# Mutating a minibinder against an Actinomycetes transposase family protein

Our target is a transposase family protein from Actinomycetes, possibly just one domain of it.

Target sequence: MAGIVVKGVERTLGAVVLHAWGRSTEGACPRCGEASGRVHGRYVRRLADCALGGTRTVLALTVRRFKCLNRACEAVTFAEQCRD

Starting binder: QSAREDFLDAANILEEYVNEEGPQFREAYEELRRMVRNAGKDDFKSVFHRMKSLGSMMRAEASPEYEGMINYFMNTMYDAEDALYKEYGIDPNS

Backbone model:
């Protein structure tokens, strides 16, 4: 699993929910390349898995947005990349 | 942090959705970003209304995967509008 950590498992009536977030303490701004570890905000992205095992699995991934530290950059904030 | 920066911050959240699930919104999104970059003091009420309209359309179509991102965008946008109204002394709820 590239760059995420499962922090908890929740079993609901219709699904297993995996609560995860990114392993890294920093992200690189996709616009200018500047690294930042300054968390600006968070949101949850729910990635539905297919029911290959017969039980619906949902990955509830908390994505951090970091403040871009390059004051010349138009990004202002950017999402950490939890894939790859 | 200026009002322009606050609205750019909010708008940039939508780029992920536009790239991944909502390419039908790309032209409107790019126009919005251009509007934000070029906005003067008297333009930001119009910018806010455009952002709200776009966000509502996206939320109506977004899959559960992107609901959290769109909600975060909406909250960030309203925070930016509140900051704008405090900066210019206008009613945020009119």
């Amino acid at each position: 699993m590239a760059g995420i950590v499962v922090k908890g498992v929740e079993r609901t009536l219709g699904a297993v929910v995996l609560h995860a977030w990114g392993r890294s303490t920093e992200g690189a701004c996709p616009r200018c390349g500047e690294a930042s570890g300054r968390v600006h905000g968070r949101y949850v992205r729910r990635l539905a898995d297919c029911a290959l095992g017969g039980t619906r699995t949902v990955l509830a991934l908390t994505v951090r947005r970091f403040k871009c530290l390059n004051r010349a950059c138009e990004a202002v904030t950017f999402a950490e990349q939890c894939r790859d | 942090q200026s009002a322009r920066e606050d609205f750019l911050d909010a708008a940039n959240i939508l780029e992920e959705y536009v790239n991944e699930e909502g390419p039908q919104f790309r032209e409107a999104y790019e126009e919005l970003r251009r509007m934000v970059r070029n906005a003067g003091k008297d333009d930001f009420k119009s910018v806010f209304h455009r952002m709200k309209s776009l966000g509502s359309m996206m939320r109506a179509e977004a899959s559960p995967e992107y609901e959290g991102m769109i909600n975060y965008f909406m909250n960030t946008m309203y925070d930016a509008e509140d900051a704008l109204y405090k900066e210019y002394g206008i009613d945020p709820n009119s």

Every structure and outcome we discuss comes from computational prediction, with no experimental measurement behind it.

## I13Y

We begin in the binder's first helix, where Ile13 rests against the target's Arg65. The I13Y mutant should bind the target far less avidly than the running best, our starting design. It has no reliable docked position, perhaps because a tyrosine ring needs more room than this spot offers.

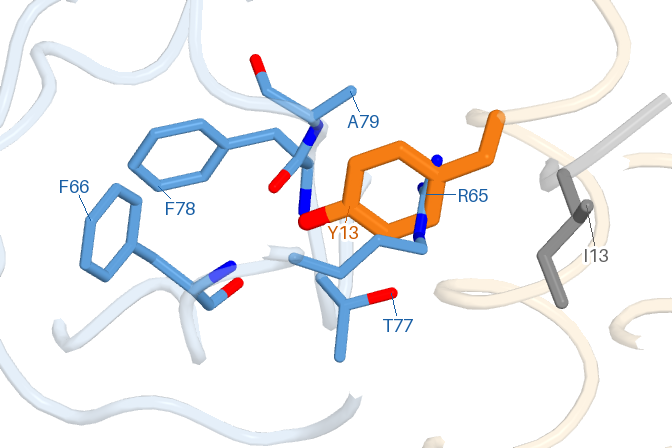
I13Y is overlaid on the earlier pose, with the old side chain gray, the new one orange, and target residues Arg65, Phe66, Thr77, Phe78 and Ala79 blue. These views use one predicted model apiece and draw its polar contacts as dashes; a bond that most other predictions lack is treated as absent in the text.

## E16Q

One turn along, the binder's Glu16 hydrogen-bonds to the target's Tyr43. In terms of binding the target, E16Q presumably makes the binder far inferior to the running best. Its placement becomes uncertain. Glutamine keeps the shape and can still hydrogen-bond, so I suspect the lost negative charge matters on this arginine-rich surface.

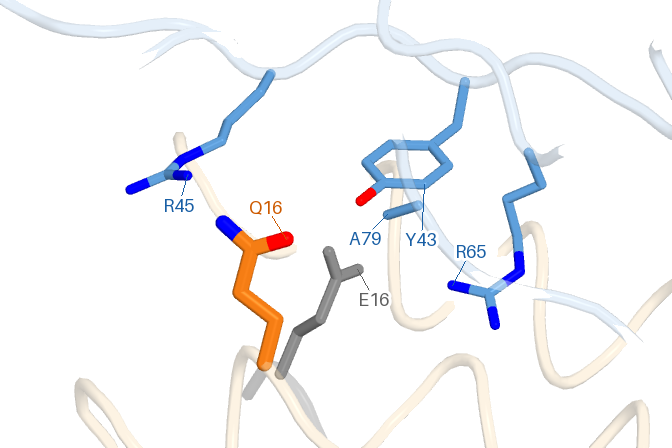
E16Q is overlaid on the earlier pose beside target Tyr43, Arg45, Arg65 and Ala79.

## E20H

Next comes the binder's Glu20, which has no consistent target partner in the starting design. Once E20H is made, the predicted interaction is severely undermined. No dependable complex emerges. The contacts don't explain this, although removing an acid could weaken attraction to the target's arginines.

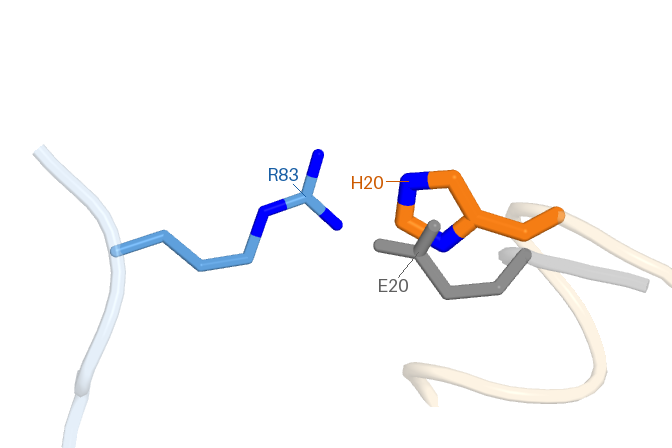
E20H is overlaid on the earlier pose near target Arg83.

## E65M

Over in the fourth helix, the binder's Glu65 lies against target Arg45, Arg46 and Leu47 and forms a salt bridge with Arg45. With E65M in place, predicted binding falls. The docking is now doubtful. Methionine offers packing surface but no charge, which suggests the salt bridge matters.

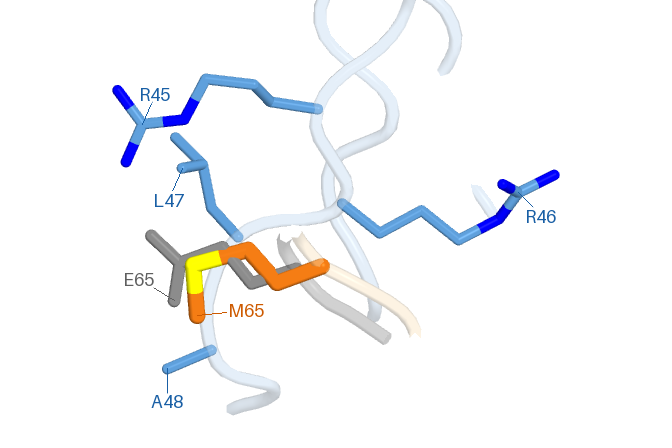
E65M is shown with target Arg45, Arg46, Leu47 and Ala48.

## D9R

The binder's Asp9 hydrogen-bonds to target His40 and Thr77 and nestles against Val76 and Thr77. The D9R mutant should bind much less avidly than the running best. We get no trustworthy arrangement of the chains. A long, positive donor is probably a poor substitute for a compact hydrogen-bond acceptor.

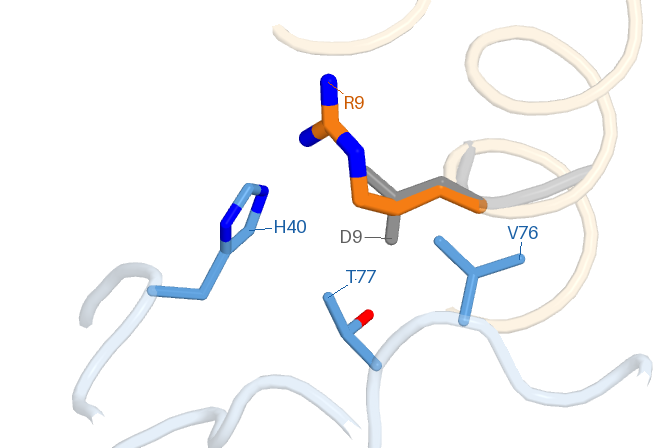
D9R is overlaid on the earlier pose beside target His40, Val76 and Thr77.

## L8F

Next door, the binder's Leu8 only grazes target Glu74 and Val76. For binding the target, L8F presumably makes the binder superior to the running best. Phe8 settles against Glu74, and the binder's Tyr66 gains packing against target Arg45. The larger ring likely reaches a loop that leucine hardly could. We carry L8F forward.

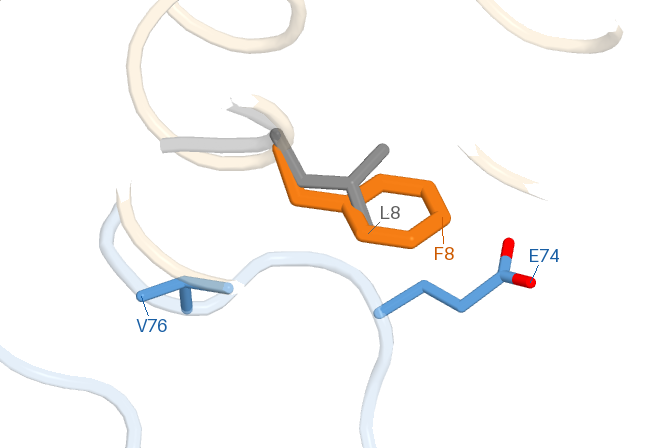
L8F is shown with target Glu74 and Val76.

## M69F

Now we try phenylalanine at the binder's Met69, which leans on target Tyr43. Once M69F is made, the modelled interaction is badly undermined. The binder finds no convincing position. Perhaps flexible methionine fits around the tyrosine in a way a rigid ring cannot.

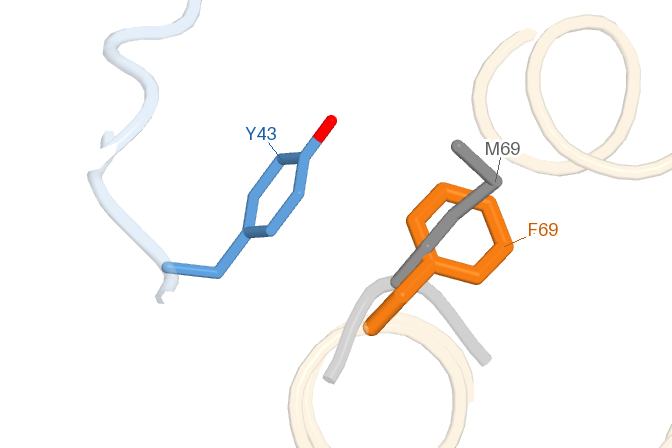
M69F is shown with target Tyr43.

## E20D

We return to the binder's Glu20, which in the running best now forms a salt bridge with target Arg45. With E20D in place, predicted binding stays about level. The shorter Asp20 just brushes Arg45. Taken with the histidine mutant, this suggests that negative charge matters more here than the direct bridge. We keep Glu20.

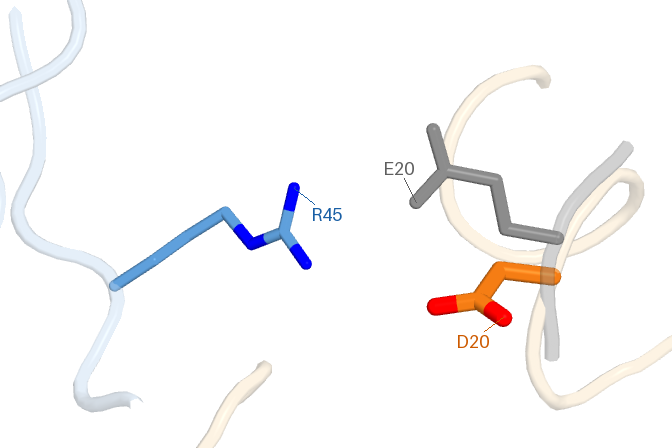
E20D is shown with target Arg45.

## N12D

The binder's Asn12 hydrogen-bonds to the target backbone at Glu74 and Ala75. The N12D mutant should bind more avidly than the running best. Asp12 bonds to the backbone of Val76 and Thr77 instead, plausibly because a carboxylate is a good acceptor for backbone NH groups.

Around it, the binder's Glu16 gains a salt bridge to target Arg65, and Phe8 shifts from Glu74 to Val76. The binder's Gln1 loses its hydrogen bond to target Lys67, and Asp9 its packing on Val76. N12D joins L8F.

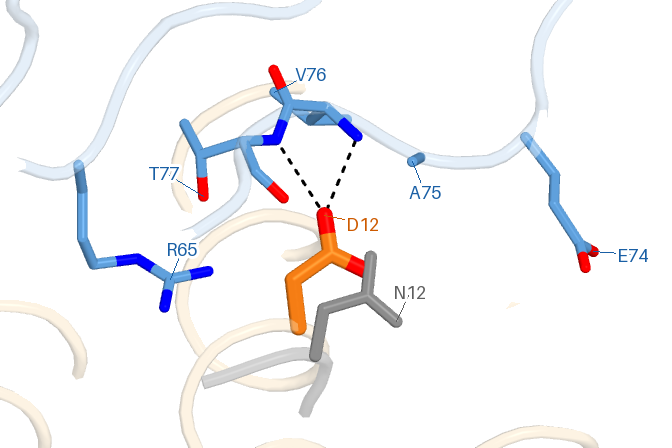
N12D is shown with target Arg65, Glu74, Ala75, Val76 and Thr77.

## E16K

The binder's Glu16 now engages both Tyr43 and Arg65 of the target. As a partner for the target, the E16K binder is presumably far inferior to the running best. Its docking cannot be trusted. Lysine puts a positive charge by Arg65, likely turning attraction into repulsion.

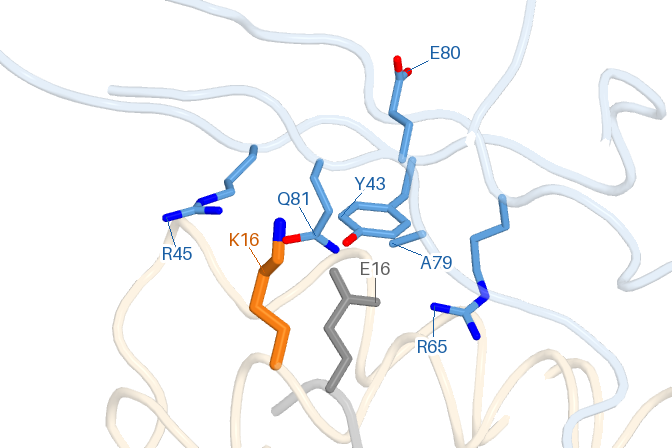
E16K is overlaid on the earlier pose beside target Tyr43, Arg45, Arg65, Ala79, Glu80 and Gln81.

## E16D

This mutation shortens the same Glu16, the partner of target Tyr43 and Arg65. Once E16D is made, the predicted interaction is strengthened. Asp16 keeps the Arg65 salt bridge but gives up the Tyr43 hydrogen bond, so that bond seems dispensable.

The binder also recovers Phe8 packing on target Glu74, Asp9 packing on Val76, and a salt bridge from its Arg33 to Glu74. A shorter acid may let the helix seat better. We keep E16D.

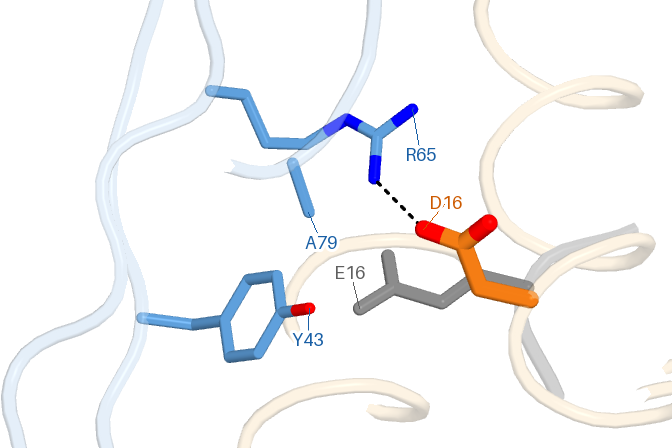
E16D is shown with target Tyr43, Arg65 and Ala79.

## Y72R

The binder's Tyr72 lies across target Gly41, Tyr43 and Arg65. With Y72R in place, predicted binding falls steeply. No clear binding mode remains. Losing the broad ring and bringing positive charge near Arg65 could both contribute.

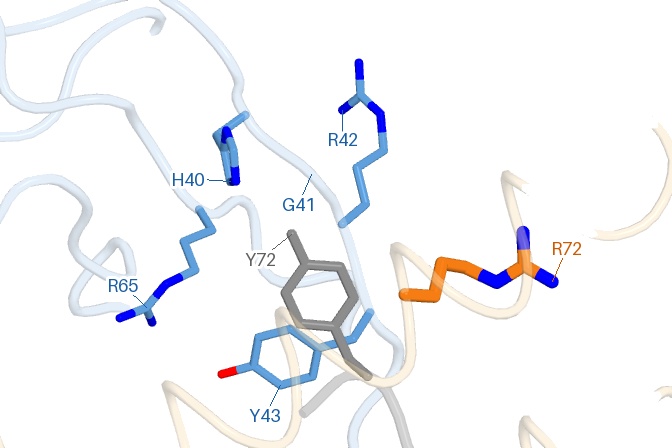
Y72R is shown with target His40, Gly41, Arg42, Tyr43 and Arg65.

## D16M

Back at position 16, the binder's aspartate pairs with target Arg65. The D16M mutant should bind far less avidly than the running best. Its position on the target is unresolved. Glutamine, lysine and methionine all lack a negative charge, which appears to be what this site needs.

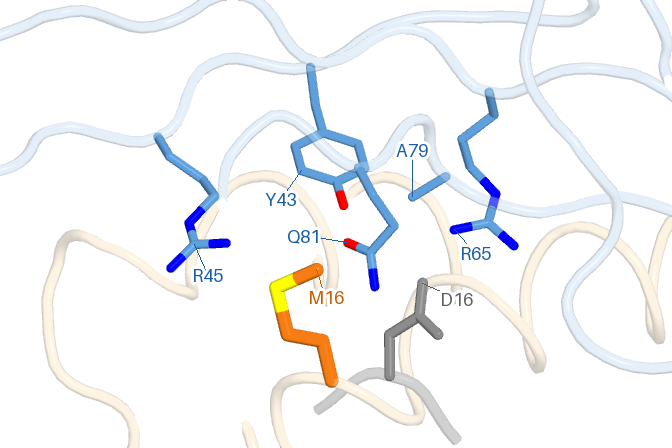
D16M is overlaid on the earlier pose beside target Tyr43, Arg45, Arg65, Ala79 and Gln81.

## D12E

The binder's Asp12 holds the target backbone at Val76 and Thr77. In terms of binding, D12E presumably makes the binder inferior to the running best. Glu12 trades those hydrogen bonds for a salt bridge with target Arg31, and the binder's Glu5 comes to rest on Val76.

Meanwhile, binder Phe8 loses its packing on target Glu74, Asp9 its bond to His40, and Asp16 its bridge to Arg65. The charge is unchanged, so extra length is the likely problem.

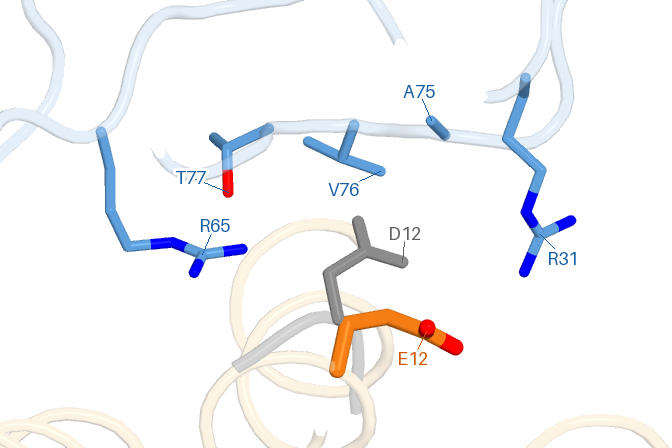
D12E is shown with target Arg31, Arg65, Ala75, Val76 and Thr77.

## D12L

Now leucine replaces that same Asp12, with its bonds to the backbone of target Val76 and Thr77. Once D12L is made, the computed interaction is greatly undermined. Leu12 only skims target Arg65. Binder Phe8 and Arg33 both let go of target Glu74, and Asp9 loses His40. Leucine's side chain cannot hydrogen-bond, so an anchor has probably gone.

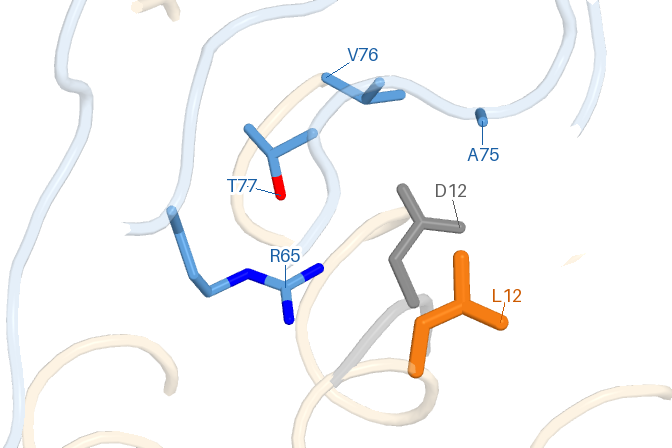
D12L is shown with target Arg65, Ala75, Val76 and Thr77.

## Y78K

The binder's Tyr78, in the fourth helix, makes no lasting contact with the target. With Y78K in place, predicted binding rises. Lys78 makes none either, though binder Asp12 now packs against target Ala75, and binder Arg33 against target Arg31. The effect may be indirect, and the contacts don't reveal its cause. We keep Y78K.

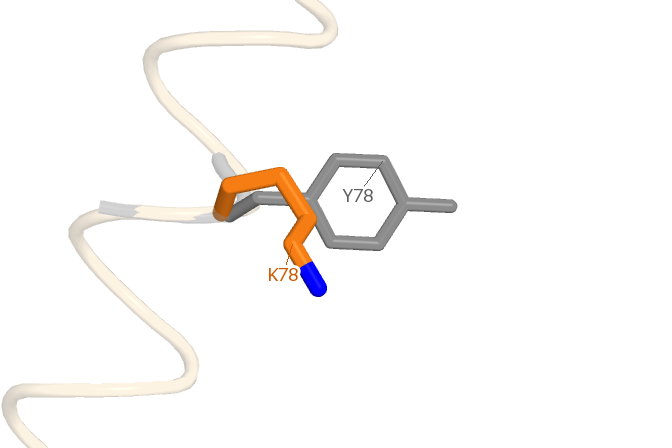
Y78K is shown, with no target residue near enough to draw.

## The resulting design

Our best design overall is L8F/N12D/E16D/Y78K. It is predicted to bind far better than the starting design, and its interface is modelled with confidence.

Final binder: QSAREDFFDAADILEDYVNEEGPQFREAYEELRRMVRNAGKDDFKSVFHRMKSLGSMMRAEASPEYEGMINYFMNTMKDAEDALYKEYGIDPNS

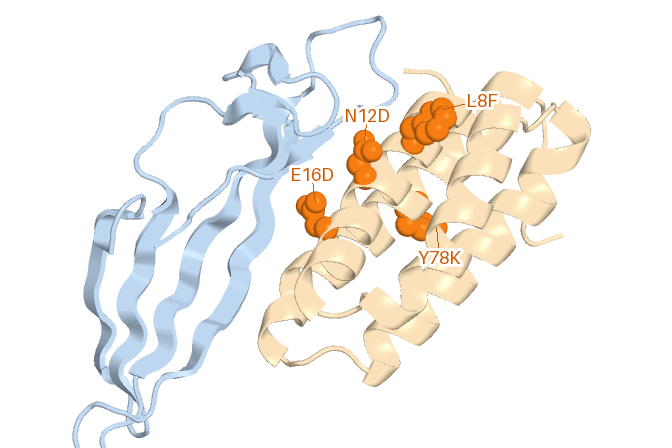
The whole final complex shows the target pale blue, the binder pale orange, and the mutated side chains as orange spheres.

## What this target wants

The predictions favor acids facing the target's arginines. That means a negative charge at binder position 16 for Arg65, preferably aspartate, along with glutamate at 65 and either acid at 20 near Arg45. They also favor short acids at binder positions 9 and 12, which hydrogen-bond to target His40 and Thr77 and to the backbone of Val76 and Thr77, respectively.

For packing, they favor binder Phe8 on target Glu74, Ile13 on Arg65, Met69 on Tyr43, and Tyr72 across Gly41, Arg42, Tyr43 and Arg65. Lysine at binder position 78 is preferred to tyrosine, for unclear reasons. The binder's Gln1, Glu15, Arg33, Arg37 and Tyr66 also make contacts, but we have not varied them.

The predictions argue against neutralizing or reversing the acids we tested, lengthening Asp12, putting aromatic rings at 13 or 69, and replacing Tyr72 with arginine.